Scientist: What surface does this minibinder cover on its target, an NTP transferase domain-containing protein from Methanomicrobiaceae?

The target sequence is: MLALIVAGGRGTRLNRGEKPLLRVCDRPMIAYITDAFCAAGIEPLAVLSPSVPQTANWCRANGITTFRATGAGYVEDIMECIQTLELTEPVVTSVSDIPCITPEIITAVLDAYRKAGTDACSVWVPAALALGRGIIPAYLQQIEGADAVPCGLNILNGAKIGSEQKEVAILMDSSRLAVNVNTPEDIAAAEAILRSHQQ

The starting binder is: MGRRRRKGGAKKRRELRRKYLRLHKFSSAEDYIEFAEELIEAYEKGILNEKQFETYFEDLIDNFIFFLKKKLKYILFFN

Colleague: It covers several strands and the neighboring helices and loops. Target L2, L45, F67 and L85 offer hydrophobic surface, R60 and R68 carry positive charge, and E80 and E86 carry negative charge. The binder meets this patch with its first and third helices. All structures and binding changes discussed here are computational predictions, not observations.

Scientist: What does T55Y do in the binder's third helix?

Colleague: Predicted affinity decreases sharply. T55 rests against target F67 and T84. Tyrosine keeps those contacts, reaches L85 and hydrogen-bonds to the T66 backbone, so the contacts alone don't explain the loss. The ring may be too bulky here. The starting sequence remains the working design.

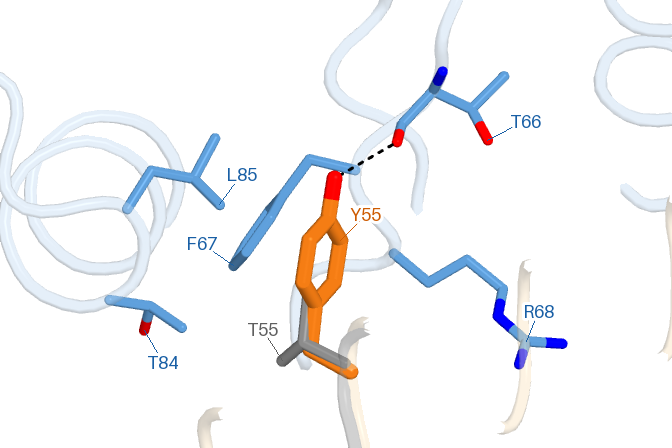
Binder swap T55Y near target T66, F67, R68, T84 and L85, with the old side chain gray, the new one orange and target residues blue. Throughout, dashed lines are the polar contacts of just the one model drawn; the discussion ignores those that don't recur across predictions.

Scientist: And Y56K, next door?

Colleague: It brings a large predicted loss and is dropped. Y56 lies against target L85, whereas the lysine cannot be placed reliably. A flexible, charged side chain is probably a poor substitute for a ring covering a leucine.

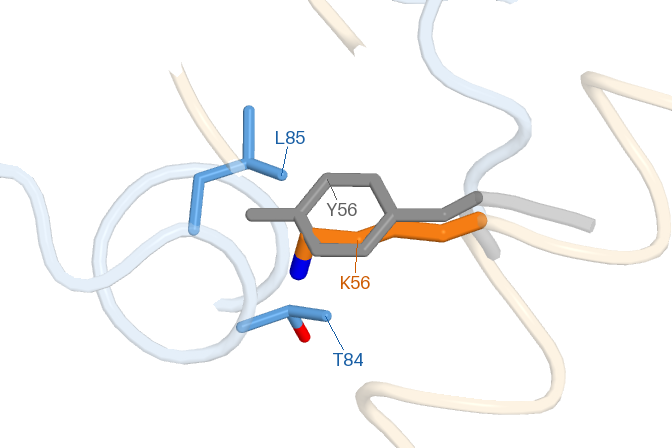
Binder swap Y56K beside target T84 and L85.

Scientist: How does D59E fare, on the same helix?

Colleague: It is predicted to improve binding. D59 forms a salt bridge with target R68. Glutamate, one carbon longer, pairs with R60 instead, and also touches T66 and hydrogen-bonds to it, backbone included. Elsewhere, binder Y20 gains contact with target L85, and binder L21 with target L45. The extra reach seems to bring the acid to better partners. This mutant becomes the working design.

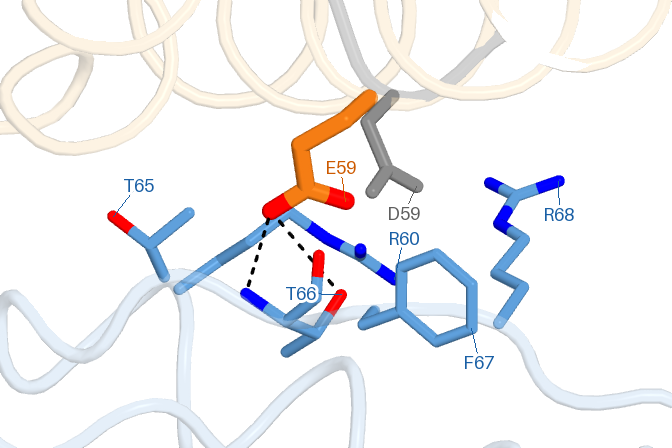
Binder swap D59E with target R60, T65, T66, F67 and R68.

Scientist: What about R22N in the first helix with Q52L in the third?

Colleague: The calculation disfavors that pair, so neither stays. Binder position 22 only grazes the target either way. Q52 hydrogen-bonds to target E86 and the T84 backbone, while leucine sits against T84 and L85 without those bonds. Binder K51 also loses its snug contact with target E80, and binder T55 with target T84. The missing hydrogen bonds are a plausible cause, though neither swap is tested alone.

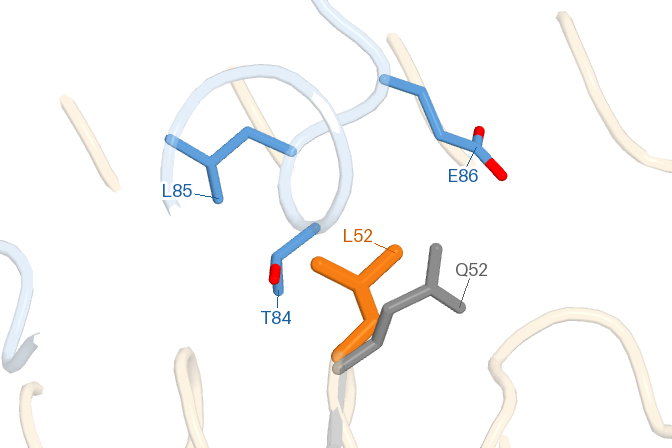
Binder swap Q52L beside target T84, L85 and E86.

Scientist: Suppose the third helix takes D62E and F66W.

Colleague: Predicted affinity is about the same, and the working design stands. Either acid at binder position 62 forms salt bridges with target R60 and R68. F66 leans on target R60 and A61, while tryptophan keeps only A61. The larger side chains find no new partners.

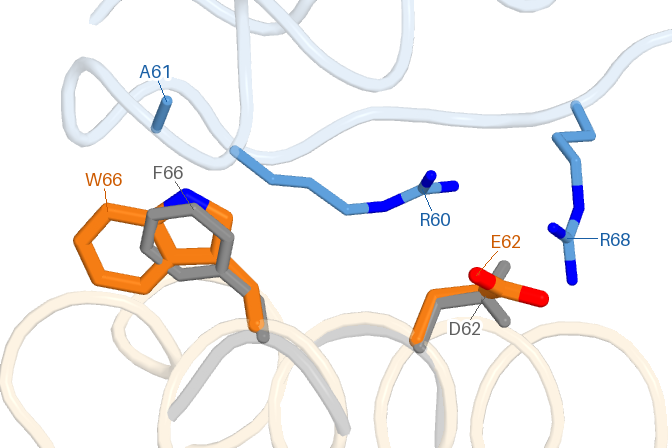
Binder swaps D62E and F66W with target R60, A61 and R68.

Scientist: What happens with Y20E and E58Y?

Colleague: That mutant is predicted to impair binding severely and is set aside. Y20, in the first helix, contacts target T65 and L85 and hydrogen-bonds to the T66 backbone. Glutamate there holds no lasting contact, nor does the tyrosine replacing E58, which only brushes target R68. Binder L21 trades target L2 and L45 for T65, and binder K51 leaves target T84. I suspect the loss of Y20 most, but the swaps come together.

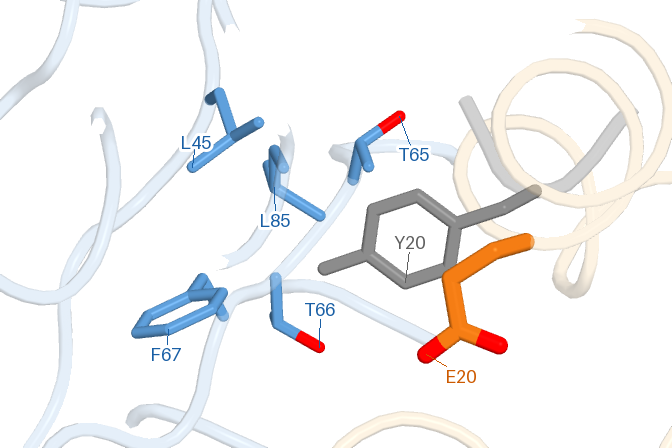
Binder swap Y20E with target L45, T65, T66, F67 and L85.

Scientist: And A36G, in the second helix?

Colleague: Predicted affinity decreases, so alanine stays. Neither residue has a stable contact with the target, and the interface offers no explanation. Glycine makes a backbone more flexible and may destabilize the binder's own helix.

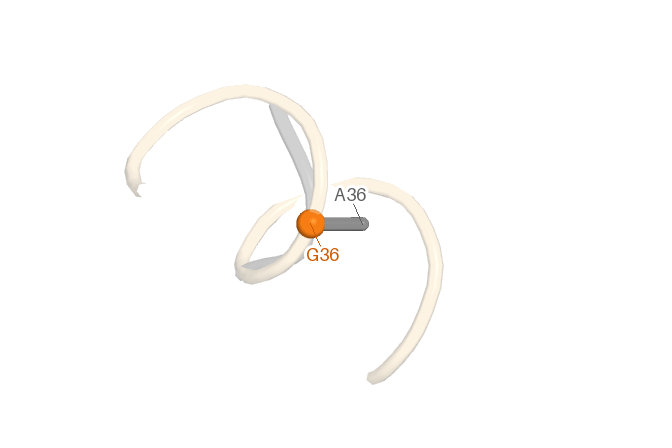
Binder swap A36G, with no target residue near enough to show.

Scientist: What does K51S do in the third helix?

Colleague: It is predicted to diminish binding. K51 lies along target E80 and T84, forming a salt bridge with E80. Serine just skims T84, apparently lacking both the reach and the charge this spot rewards. Lysine stays.

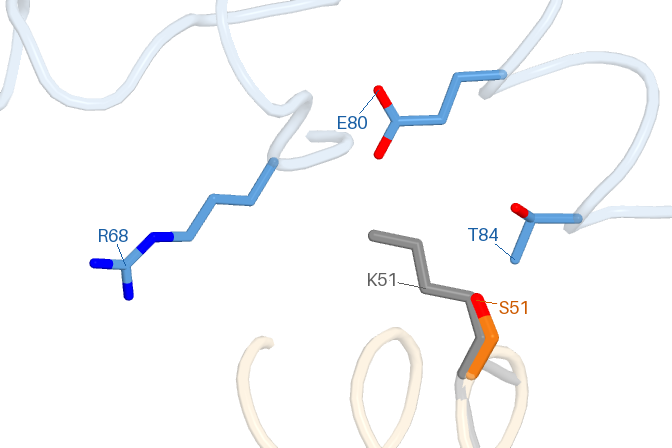
Binder swap K51S near target R68, E80 and T84.

Scientist: How about E58L with F66L, also in that helix?

Colleague: Together they give a predicted gain. L58 settles against target R68, which the glutamate hardly reaches, and L66 keeps the phenylalanine's contacts with target R60 and A61. Binder E59 also fits closer against target R60, while binder T55 loses target T84. An arginine has a hydrocarbon stem that leucine can cover, which may help, but neither swap can be credited alone. Both join E59 in the working design.

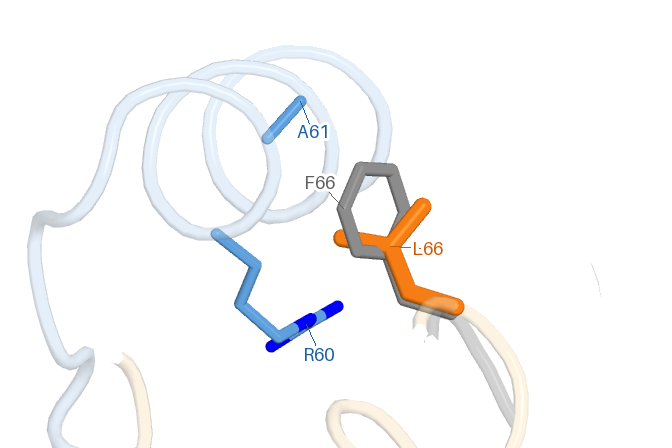
Binder swap F66L beside target R60 and A61.

Scientist: What if Y56F and K70R are added to that?

Colleague: The prediction is essentially unchanged, and they aren't adopted. F56 covers target L85 as tyrosine does. Farther along the third helix, K70 makes only glancing contact with target A61, whereas arginine hydrogen-bonds to its backbone.

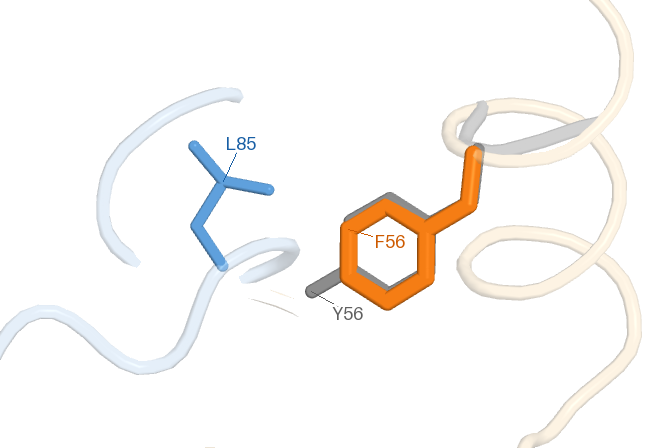
Binder swap Y56F beside target L85.

Scientist: And Y56F alone?

Colleague: Predicted affinity again holds level, so Y56 stays. Contact with target L85 survives without the hydroxyl. Taken with the lysine mutant, this suggests that the hydrophobic ring is the useful part.

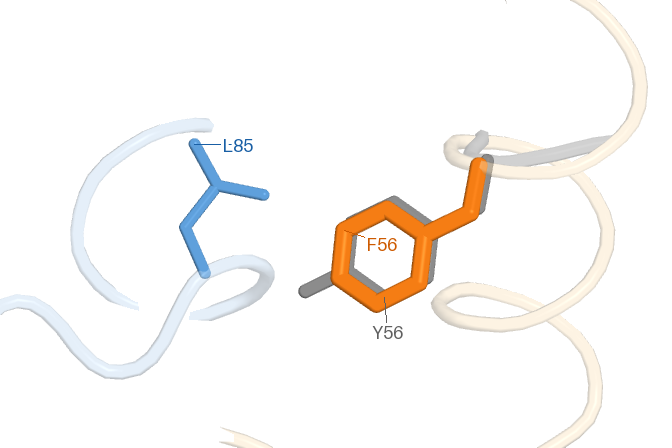
Binder swap Y56F with target L85.

Scientist: Then K70R alone?

Colleague: The calculation has no real preference, and K70 stays. The hydrogen bond to the target A61 backbone appears again without evident benefit, perhaps because water serves those groups equally well. So the neutral pair doesn't seem to hide a gain cancelled by a loss.

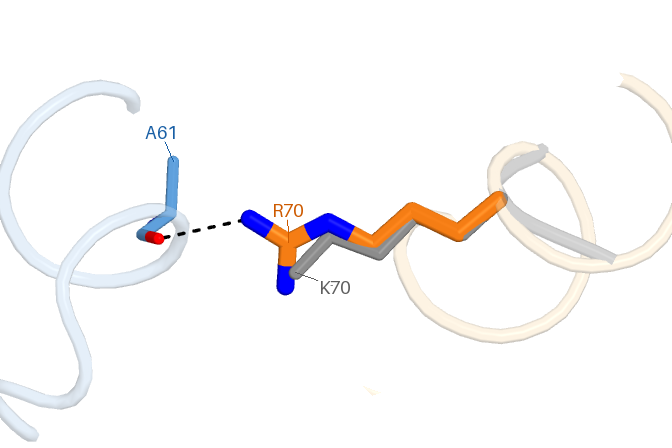
Binder swap K70R beside target A61.

Scientist: What comes of Y20V with E59N?

Colleague: The calculation strongly disfavors this mutant, and it is discarded. In the working design, Y20 touches target L45, T65 and L85 and bonds to the T66 backbone, but valine merely grazes T65. E59 by now forms salt bridges with both target R60 and R68. Neutral asparagine loses them, keeping only the T65 contact and the T66 backbone bond. Other residues rearrange too: binder R17 loses side-chain contact with target L85, binder L21 leaves target L45, and binder K51 picks up target F67 and the R68 backbone. Losing the ring, the charge or both could be responsible.

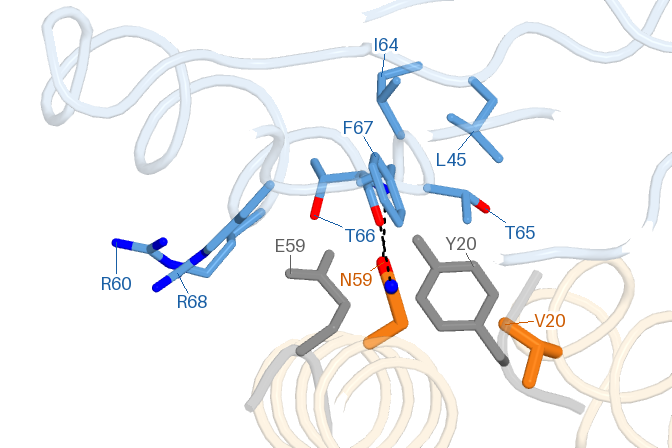
Binder swaps E59N and Y20V with target L45, R60, I64, T65, T66, F67 and R68.

Scientist: What about H24N with K51E?

Colleague: That is a predicted loss, so neither is kept. In the first helix, asparagine preserves the histidine's contact and backbone hydrogen bond with target G63. E51 touches and hydrogen-bonds to target T84, but puts a negative charge beside E80 where there was a salt bridge. Binder E59 also loses its target R68 bridge and T65 contact, though binder T55 regains target T84. Charge reversal is the likelier cause, since K51S also removes the E80 bridge and is disfavored.

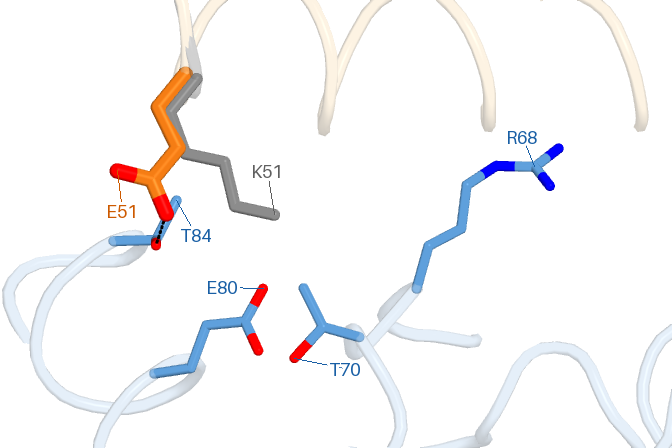
Binder swap K51E near target R68, T70, E80 and T84.

Scientist: And G9H, early in the first helix?

Colleague: Predicted binding hardly moves, and glycine stays. Neither residue keeps in touch with the target, which fits a position outside the interface.

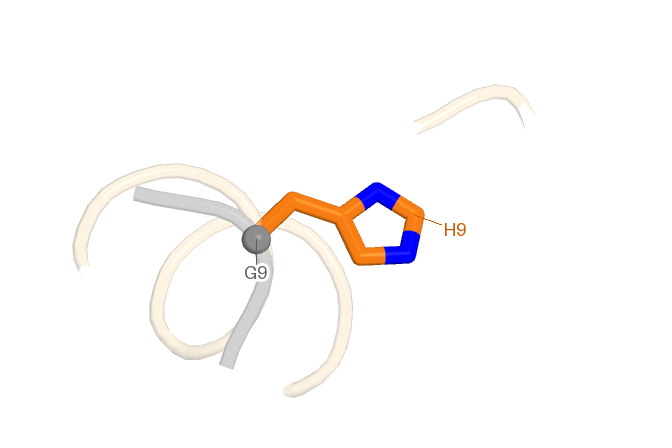
Binder swap G9H, with no target residue close enough to draw.

Scientist: Which design comes out best overall?

Colleague: The one carrying E58L, D59E and F66L. Its predicted affinity is far higher than the starting binder's, and its interface is modelled with confidence.

Its sequence is: MGRRRRKGGAKKRRELRRKYLRLHKFSSAEDYIEFAEELIEAYEKGILNEKQFETYFLELIDNFILFLKKKLKYILFFN

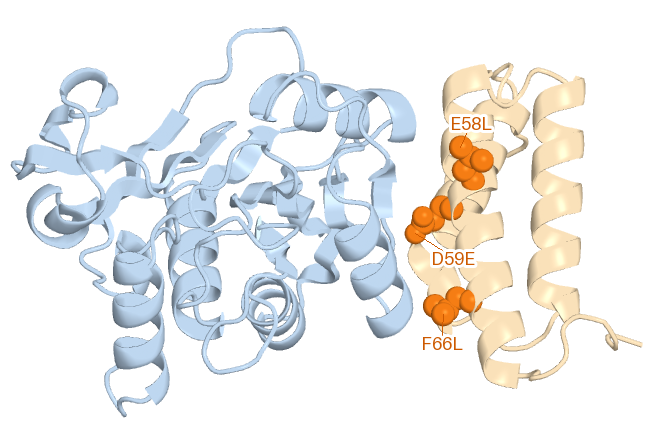
The final complex, with the target pale blue, the binder pale orange and the side chains changed by E58L, D59E and F66L as orange spheres.

Scientist: So what does this target want from a binder?

Colleague: The predictions favor charges matched to each part of the patch. Facing target R60 and R68, that means glutamate at binder position 59, long enough to reach T66 too, and an acid at 62, where either length appears acceptable. Facing target E80, it means lysine at 51. Binder R13 pairs with target E86, and binder R17 bonds to the nearby backbone, though neither is varied.

They also favor keeping the hydrophobic surface covered, with binder Y20 and L21 over target L2, L45 and L85, and tyrosine or phenylalanine at 56. Leucines at binder 58 and 66 are favored as a pair, and position 52 seems to suit a hydrogen-bonding side chain.

They argue against tyrosine in place of the small T55, lysine at 56, serine at 51 and glycine at 36 in the second helix. With less certainty, because those swaps come in pairs, they also argue against an acid at 51, removing the ring at 20 or neutralizing the charge at 59.